Edits to a minibinder against a Sphingobacterium single-stranded DNA-binding protein

The target is the single-stranded DNA-binding protein from Sphingobacterium, possibly one domain of it, and the binder is a 65-residue minibinder.

Target sequence: MQHLTARVTQDARVKTFENGRSVVNFKVVKNRYYKNKEGKRIEQAEFFQCSYWRTAKIAPYITKGQVVELLGEPSADCYIGIDGKPVPVMRLKVNEIIFHSAQKKAEEKSTDNTNKNTAESSDDLPF

Starting binder sequence: SIEELIEELEWWFESVAEELGASNGSEYFYEFVREFLEQNPDASPEALMRAFEKFIERFMKEAES

In silico complex, binder last:
């Protein structure tokens, strides 16, 4: 079981199959920083293709820019694409998702005005 | 583009293959694409999508039996 804290790079997408199962696909980035021999700060970005099968109900909460903690099974793959070139990819089959932003203060929608115009995200974790 | 569609379909297929414990899912997917395009050189993206839906559903059914 791998723990990974990362930022979502695009909104999650969902596909539902005839047997009733659904998969939630999303991509995340993990940034790392180190200093080279010259003392300069170097940034490395690692991208992961994630799949999540437990429920599609969480997909609306997986949006670009979210910071999430993921528990899952990592794998690396390299296959030959349609153009004949190797395509390296890192994958994570996600078992659990923890939304770091879910710990923010009370939701905006319950704040002012009543308002209530901006109630996109819920206040609680939906699963 | 059809290339972007093919990459997206590969991701969906590999998500399924990985969940079902199949190895080499991406190679199997690209064999499907190659055969489809050989038999359908003028196929629209919609035709590819329809063929893919049947392909991935058959794959899931076979893996569950």
């Amino acid at each position: 079981m791998q723990h990974l804290t990362a930022r979502v790079t695009q909104d999650a997408r969902v596909k539902t199959f005839e047997n009733g199962r659904s998969v939630v696909n999303f991509k995340v980035v993990k940034n790392r920083y180190y200093k080279n021999k010259e003392g300069k700060r170097i940034e490395q970005a690692e991208f992961f293709q994630c799949s999540y099968w437990r429920t599609a109900k969480i997909a609306p909460y997986i949006t670009k820019g979210q910071v999430v903690e993921l528990l899952g099974e990592p794998s690396a793959d390299c296959y030959i694409g349609i153009d004949g070139k190797p395509v390296p990819v890192m994958r994570l089959k996600v078992n659990e998702i923890i939304f770091h932003s879910a710990q923010k203060k009370a939701e905006e929608k319950s704040t002012d005005n009543t308002n209530k115009n901006t109630a996109e995200s819920s206040d609680d974790l939906p699963f | 583009s059809i290339e972007e569609l093919i990459e997206e379909l590969e991701w969906w297929f590999e998500s399924v293959a990985e969940e079902l414990g199949a190895s080499n899912g991406s190679e199997y997917f690209y064999e499907f694409v190659r055969e489809f395009l050989e038999q359908n050189p003028d196929a629209s993206p919609e035709a590819l999508m329809r063929a893919f839906e049947k392909f991935i559903e058959r794959f899931m059914k076979e893996a569950e039996s």

Every structure and every binding effect described here was computed; none was measured in the laboratory.

The first mutant was W11F, on helix 1 of the binder. Were the binder to take on W11F, the predicted result would be roughly no change in binding, so the template stayed as it was. W11 lay against N25, F26, K27 and Q49 of the target. F11 kept all four neighbors and also reached the target's C50, while S15 and S26 of the binder picked up hydrogen bonds to S51 and D77. Phenylalanine is smaller than tryptophan but still aromatic and greasy, which is probably why the swap was tolerated.

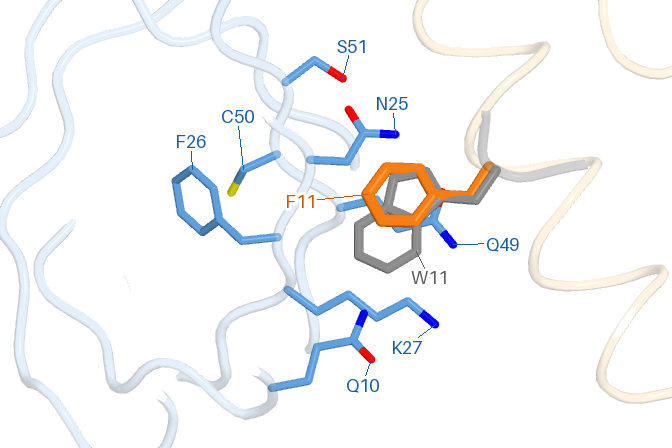
Close-up of W11F, with the old side chain in gray, the new one in orange and the target's residues, including N25, F26, K27 and Q49, in blue. Only one of the repeated predictions is pictured each time, with dashes for its possible hydrogen bonds; a bond that most other predictions lack is treated as absent in the text.

The next mutant was S26I, on helix 2. It is worth a look, because it was predicted to impair binding to the target, and the template was kept. S26 had rested against the target's Y79, and I26 made only marginal contact with it. Elsewhere, the binder's E14 gained a salt bridge with R91, but Y30 lost its contact with I82, E57 its contact with F17, and K61 its salt bridge with the target's E18. The larger, greasy side chain may have disturbed the fit near Y79, though the contacts alone don't show how losses so far from helix 2 came about.

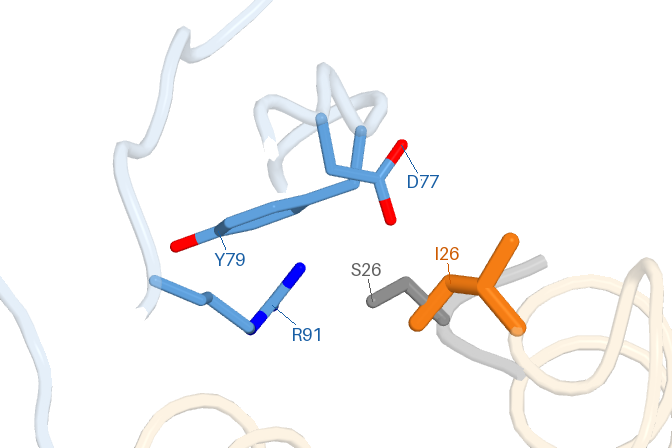
Close-up of S26I with the target's D77, Y79 and R91.

V16Y came next, again on helix 1. Its predicted outcome for engagement of the target was a large loss, and the template was unchanged. V16 is a small hydrophobic residue that sat against F17 and W53 of the target. With tyrosine there, the model no longer placed the binder reliably, so there are no new contacts to interpret. The likeliest reason is size: tyrosine is much bulkier than valine and adds a polar hydroxyl.

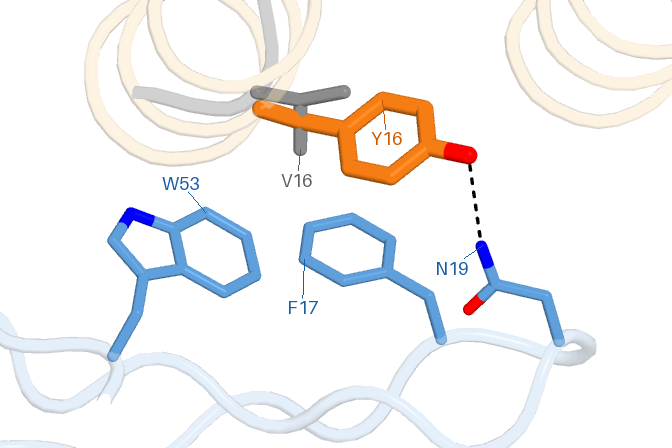
Close-up of V16Y with the target's F17, N19 and W53.

The E19R mutant reversed a charge on helix 1. The predicted outcome was a heavy loss of binding to the target, and the edit was not carried forward. E19 had formed salt bridges with R21 and K93 of the target while also lying against R21 and W53. R19 still touched R21 and W53, but it now brought a positive charge up to R21. The binder's E18 also lost its contacts with S75 and K93, and E57 its contact with F17. Repulsion between like charges, in place of two salt bridges, is a reasonable explanation.

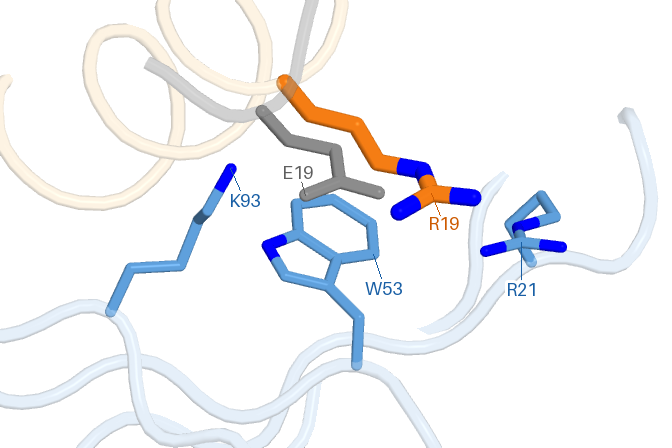
Close-up of E19R with the target's R21, W53 and K93.

With E8Q, near the start of helix 1, a charged side chain gave way to a neutral one of nearly the same size. The mutant's predicted binding underperformed the template, which was retained. E8 had made a salt bridge with the target's R13, and Q8 made a hydrogen bond to it instead. The neighboring W12 lost its contacts with R13, V14 and V23, while S26 gained a hydrogen bond to R91. Losing the negative charge opposite an arginine probably cost something, and the reduced contact around W12 may have added to it.

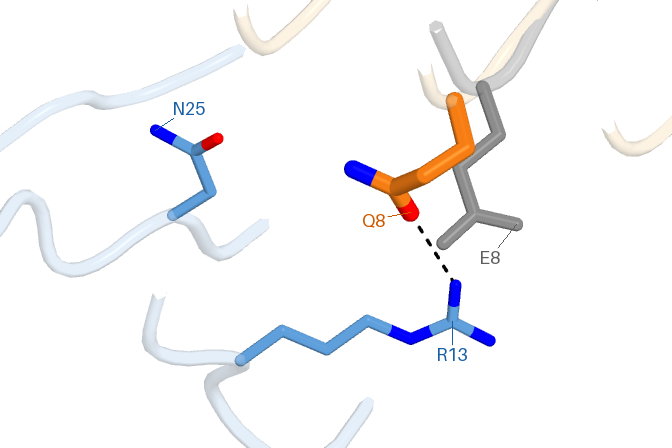
Close-up of E8Q with the target's R13 and N25.

The following mutant combined W11N + E19W + S26W. Were the binder to take on all three, the expected result would be a severe loss of binding, so the template stood. In the template, W11 covered N25, F26, K27 and Q49, E19 paired with R21 and K93, and S26 touched Y79. None of the three replacements settled into a pose that could be trusted. Together the edits removed an aromatic side chain at 11 and a negative charge at 19, either of which could plausibly hurt, but this mutant can't apportion the damage.

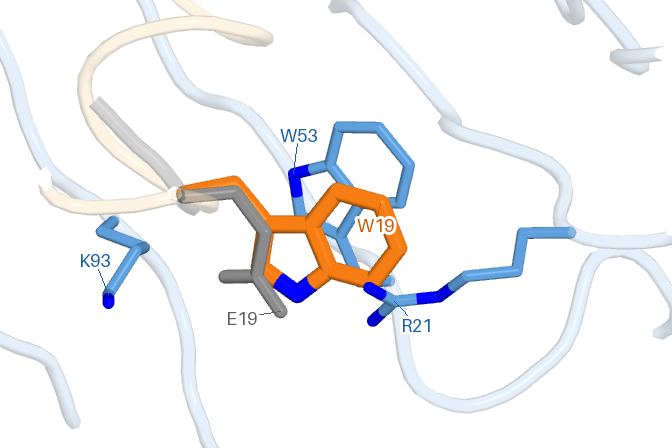
Close-up of E19W, with the variant laid onto the earlier design's pose, showing the target's R21, W53 and K93.

E8D returned to position 8 with a shorter acid. It is worth a look beside E8Q, because it was predicted to leave binding about where it was. The template did not change. D8 kept the salt bridge with the target's R13 that E8 had made. Taken with E8Q, this suggests that the negative charge matters more here than the exact length of the side chain.

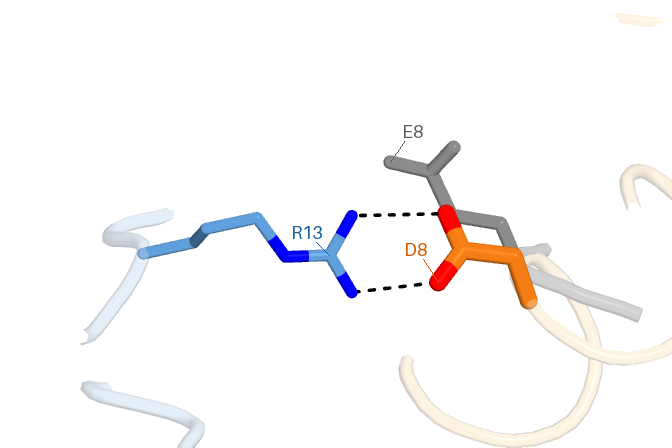
Close-up of E8D with the target's R13.

Next came S15A + E57D + E64D, one edit on helix 1 and two on helix 3. The predicted outcome for engagement of the target was a large loss, and none of the edits was kept. S15 had hydrogen-bonded to N25; A15, which has no hydroxyl, made only faint contact with its surroundings. E57 had touched F17 and E18 of the target and hydrogen-bonded to the backbone of E18; D57 kept only the contact with E18, whose charge matches its own. E64 had hydrogen-bonded to N19, and D64 held nothing steadily. The shorter acids may simply not have reached as far, but the three effects can't be separated.

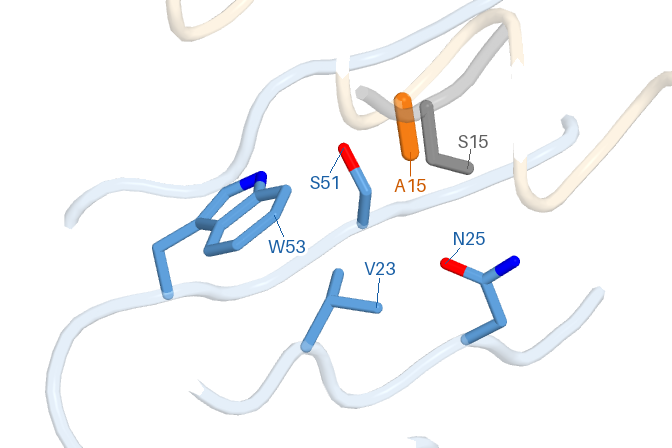
Close-up of S15A with the target's V23, N25, S51 and W53.

M60I changed one hydrophobic residue for another on helix 3. The predicted outcome was a gain in binding to the target, so I60 became part of the template. Both M60 and I60 rested against the target's F17, and no other contact changed. The contacts therefore don't explain the gain. Isoleucine is stiffer than methionine, and that may have helped it hold its place against the ring, but this is only a guess.

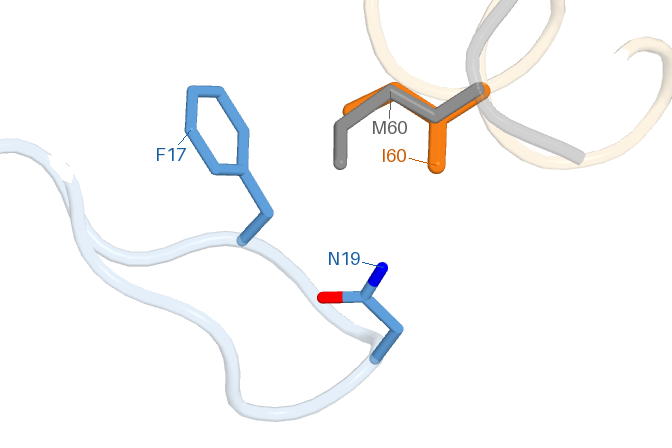
Close-up of M60I with the target's F17 and N19.

Working from the template with I60, the next mutant was L20Y, on helix 1. Its predicted binding outperformed the template, and Y20 was carried forward. L20 had no lasting contact with the target, whereas Y20 formed hydrogen bonds to N19 and R21. A plausible reading is that the tyrosine hydroxyl gave this position something to offer a polar patch that leucine could not engage.

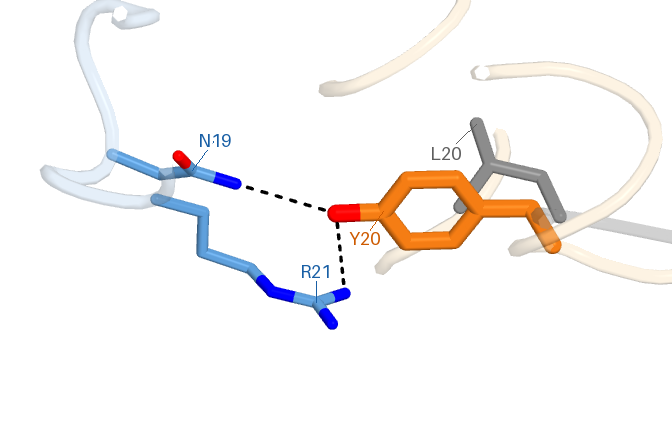
Close-up of L20Y with the target's N19 and R21.

E8W put a large aromatic at position 8. Were the binder to take on E8W, the modelled result would be a marked loss of binding, and the template was kept. W8 still lay against the target's R13, but the salt bridge was gone. Contact without a negative charge was apparently not enough, in keeping with the weaker prediction for E8Q and the neutral one for E8D.

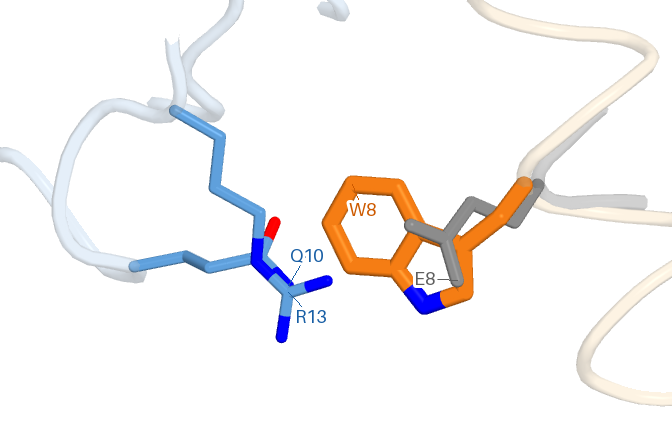
Close-up of E8W with the target's Q10 and R13.

W11F was then tried again, this time on the template carrying I60 and Y20. It is worth a second look, because once more it was not predicted to move binding noticeably, and W11 stayed. As before, F11 kept the contacts with N25, F26, K27 and Q49 and added C50. The binder's E18 also gained a hydrogen bond to S75. The site seems to accept either aromatic.

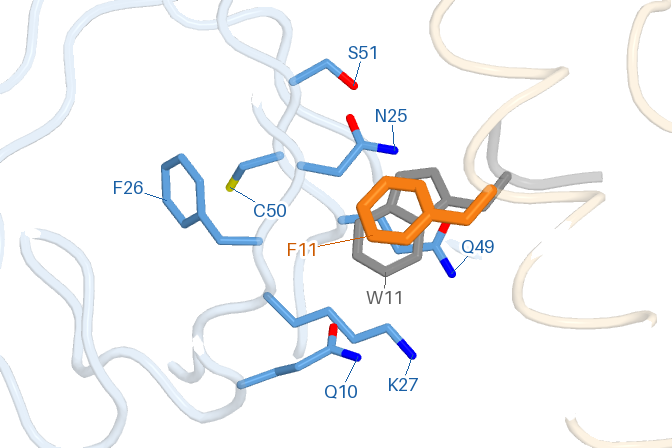
Close-up of W11F in the updated template, with target residues including N25, F26, K27, Q49 and C50.

E14M replaced an acid on helix 1 with a neutral, hydrophobic residue. Its predicted outcome for engagement of the target was essentially no change, so the template was left alone. E14 had lain against R91 but close to D77, a target residue of the same charge. M14 kept the contact with R91 and removed that clash of charges, and the binder's E18 gained a hydrogen bond to S75. Against this, S26 lost its contacts with Y79 and R91, and Y30 its contact with G81. The gains and losses may have roughly cancelled.

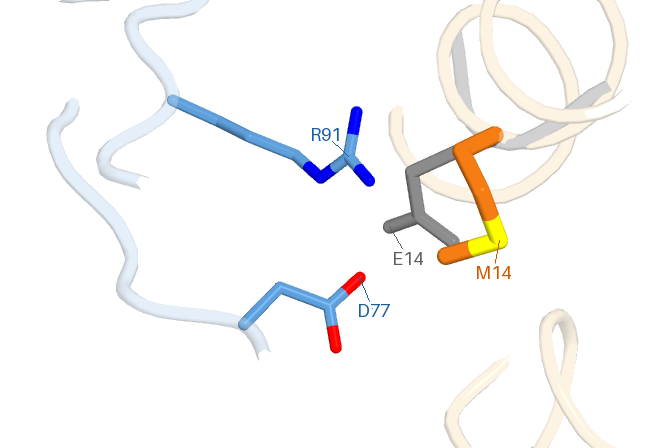
Close-up of E14M with the target's D77 and R91.

The next mutant joined E10R + W11F + E14M, all on helix 1. The predicted outcome was a gain in binding to the target, and all three edits entered the template. E10 had touched Y79 and paired with R91; R10 kept Y79 and paired with D77 instead. F11 and M14 made the same direct contacts as when tried singly. Around them, E3 reached I82, S15 bonded to R91 and E18 to S51, while S26 and Y30 let go of Y79. Since W11F and E14M were each neutral alone, E10R may have mattered most, perhaps by placing a positive charge beside D77. It was never tested by itself, though, so the gain belongs to the combination.

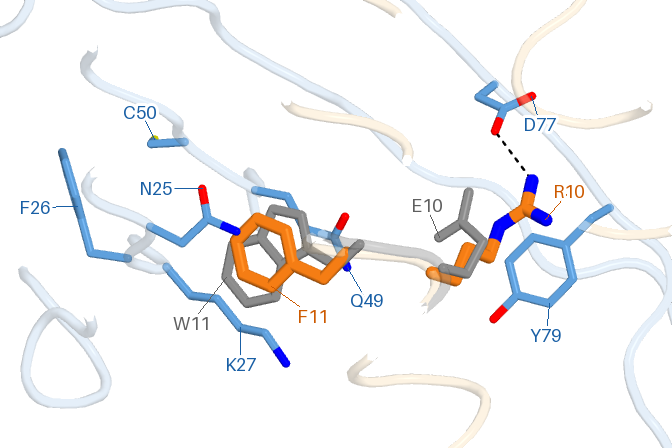
Close-up of W11F and E10R with the target's N25, F26, K27, Q49, C50, D77 and Y79.

W12K, also on helix 1, exchanged a large aromatic for a charged chain. The mutant's predicted binding fell far below that of the template, which was retained. W12 had covered R13, V14, K15, V23 and N25 of the target, and K12 gave no dependable placement at all. Lysine lacks the broad aromatic surface and brings a positive charge toward R13 and K15, so both features probably counted against it.

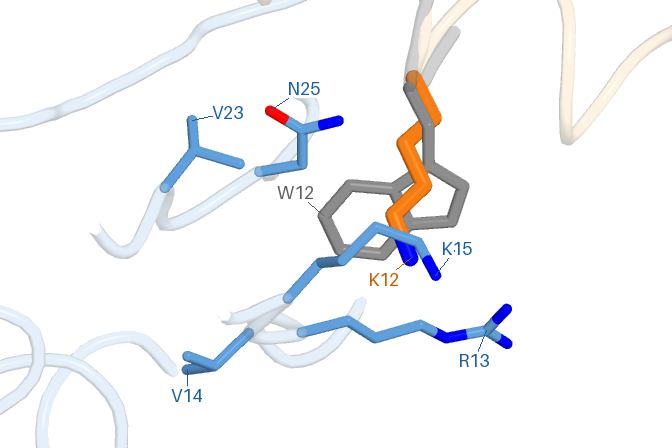
Close-up of W12K, with the variant laid onto the earlier design's pose, showing the target's R13, V14, K15, V23 and N25.

E57N took the charge off position 57 on helix 3. Were the binder to take on E57N, the computed result would be about the same binding, and E57 was kept. N57 still hydrogen-bonded to the backbone of the target's E18 and lay against that residue, but it lost contact with F17. Relief from the like charge of E18 may have offset the lost contact.

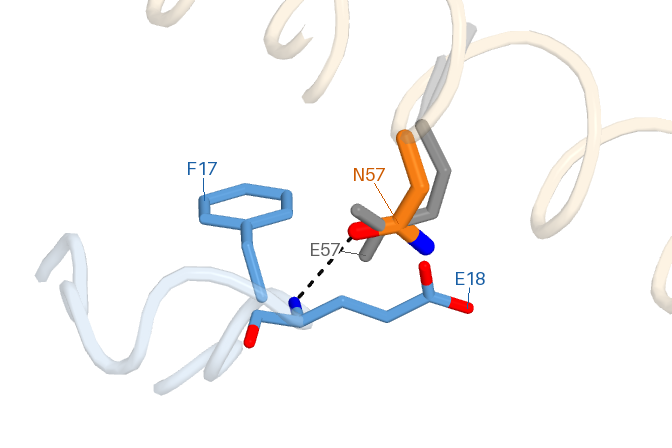
Close-up of E57N with the target's F17 and E18.

The best design overall was therefore the template carrying M60I, L20Y, E10R, W11F and E14M, and it was predicted to bind far better than the starting sequence.

Final binder sequence: SIEELIEELRFWFMSVAEEYGASNGSEYFYEFVREFLEQNPDASPEALMRAFEKFIERFIKEAES

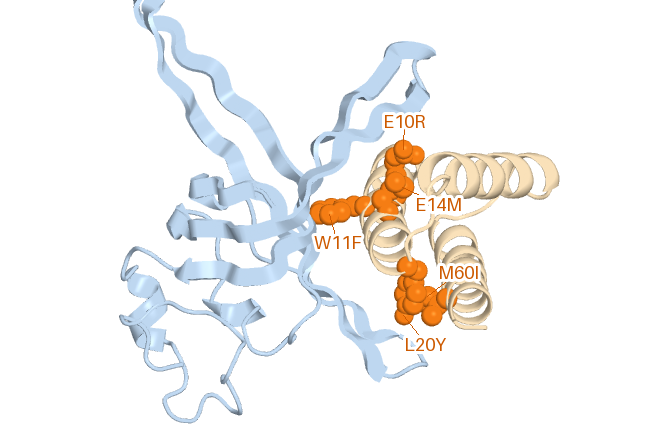
The whole final complex, with the target in pale blue, the binder in pale orange and the side chains that differ from the start as orange spheres.

Taken together, the predictions favor a binder whose first helix carries most of the interface. Position 12 wants a broad aromatic over R13, V14, K15, V23 and N25 of the target, and lysine there is to be avoided. Position 11 accepts tryptophan or phenylalanine beside N25, F26, K27 and Q49; asparagine appeared only in a failed combination. Position 16 favors a small hydrophobic residue against F17 and W53, not tyrosine.

Charge should complement the target. Position 8 wants an acid, of either length, facing R13. Position 19 wants its glutamate between R21 and K93, and arginine there is a poor choice. Near D77, arginine at 10 and methionine at 14 were part of a successful combination, although methionine alone was neutral and arginine alone went untested. Tyrosine at 20 is favored for its hydrogen bonds to N19 and R21.

On helix 3, isoleucine at 60 is preferred over methionine against F17, for reasons the contacts leave open. Position 57 tolerates glutamate or asparagine, both able to hydrogen-bond to the backbone of the target's E18. Shortening the acids at 57 and 64 while removing the hydroxyl at 15 is best avoided as a set, with the blame unassigned. On helix 2, serine at 26 is safer than isoleucine.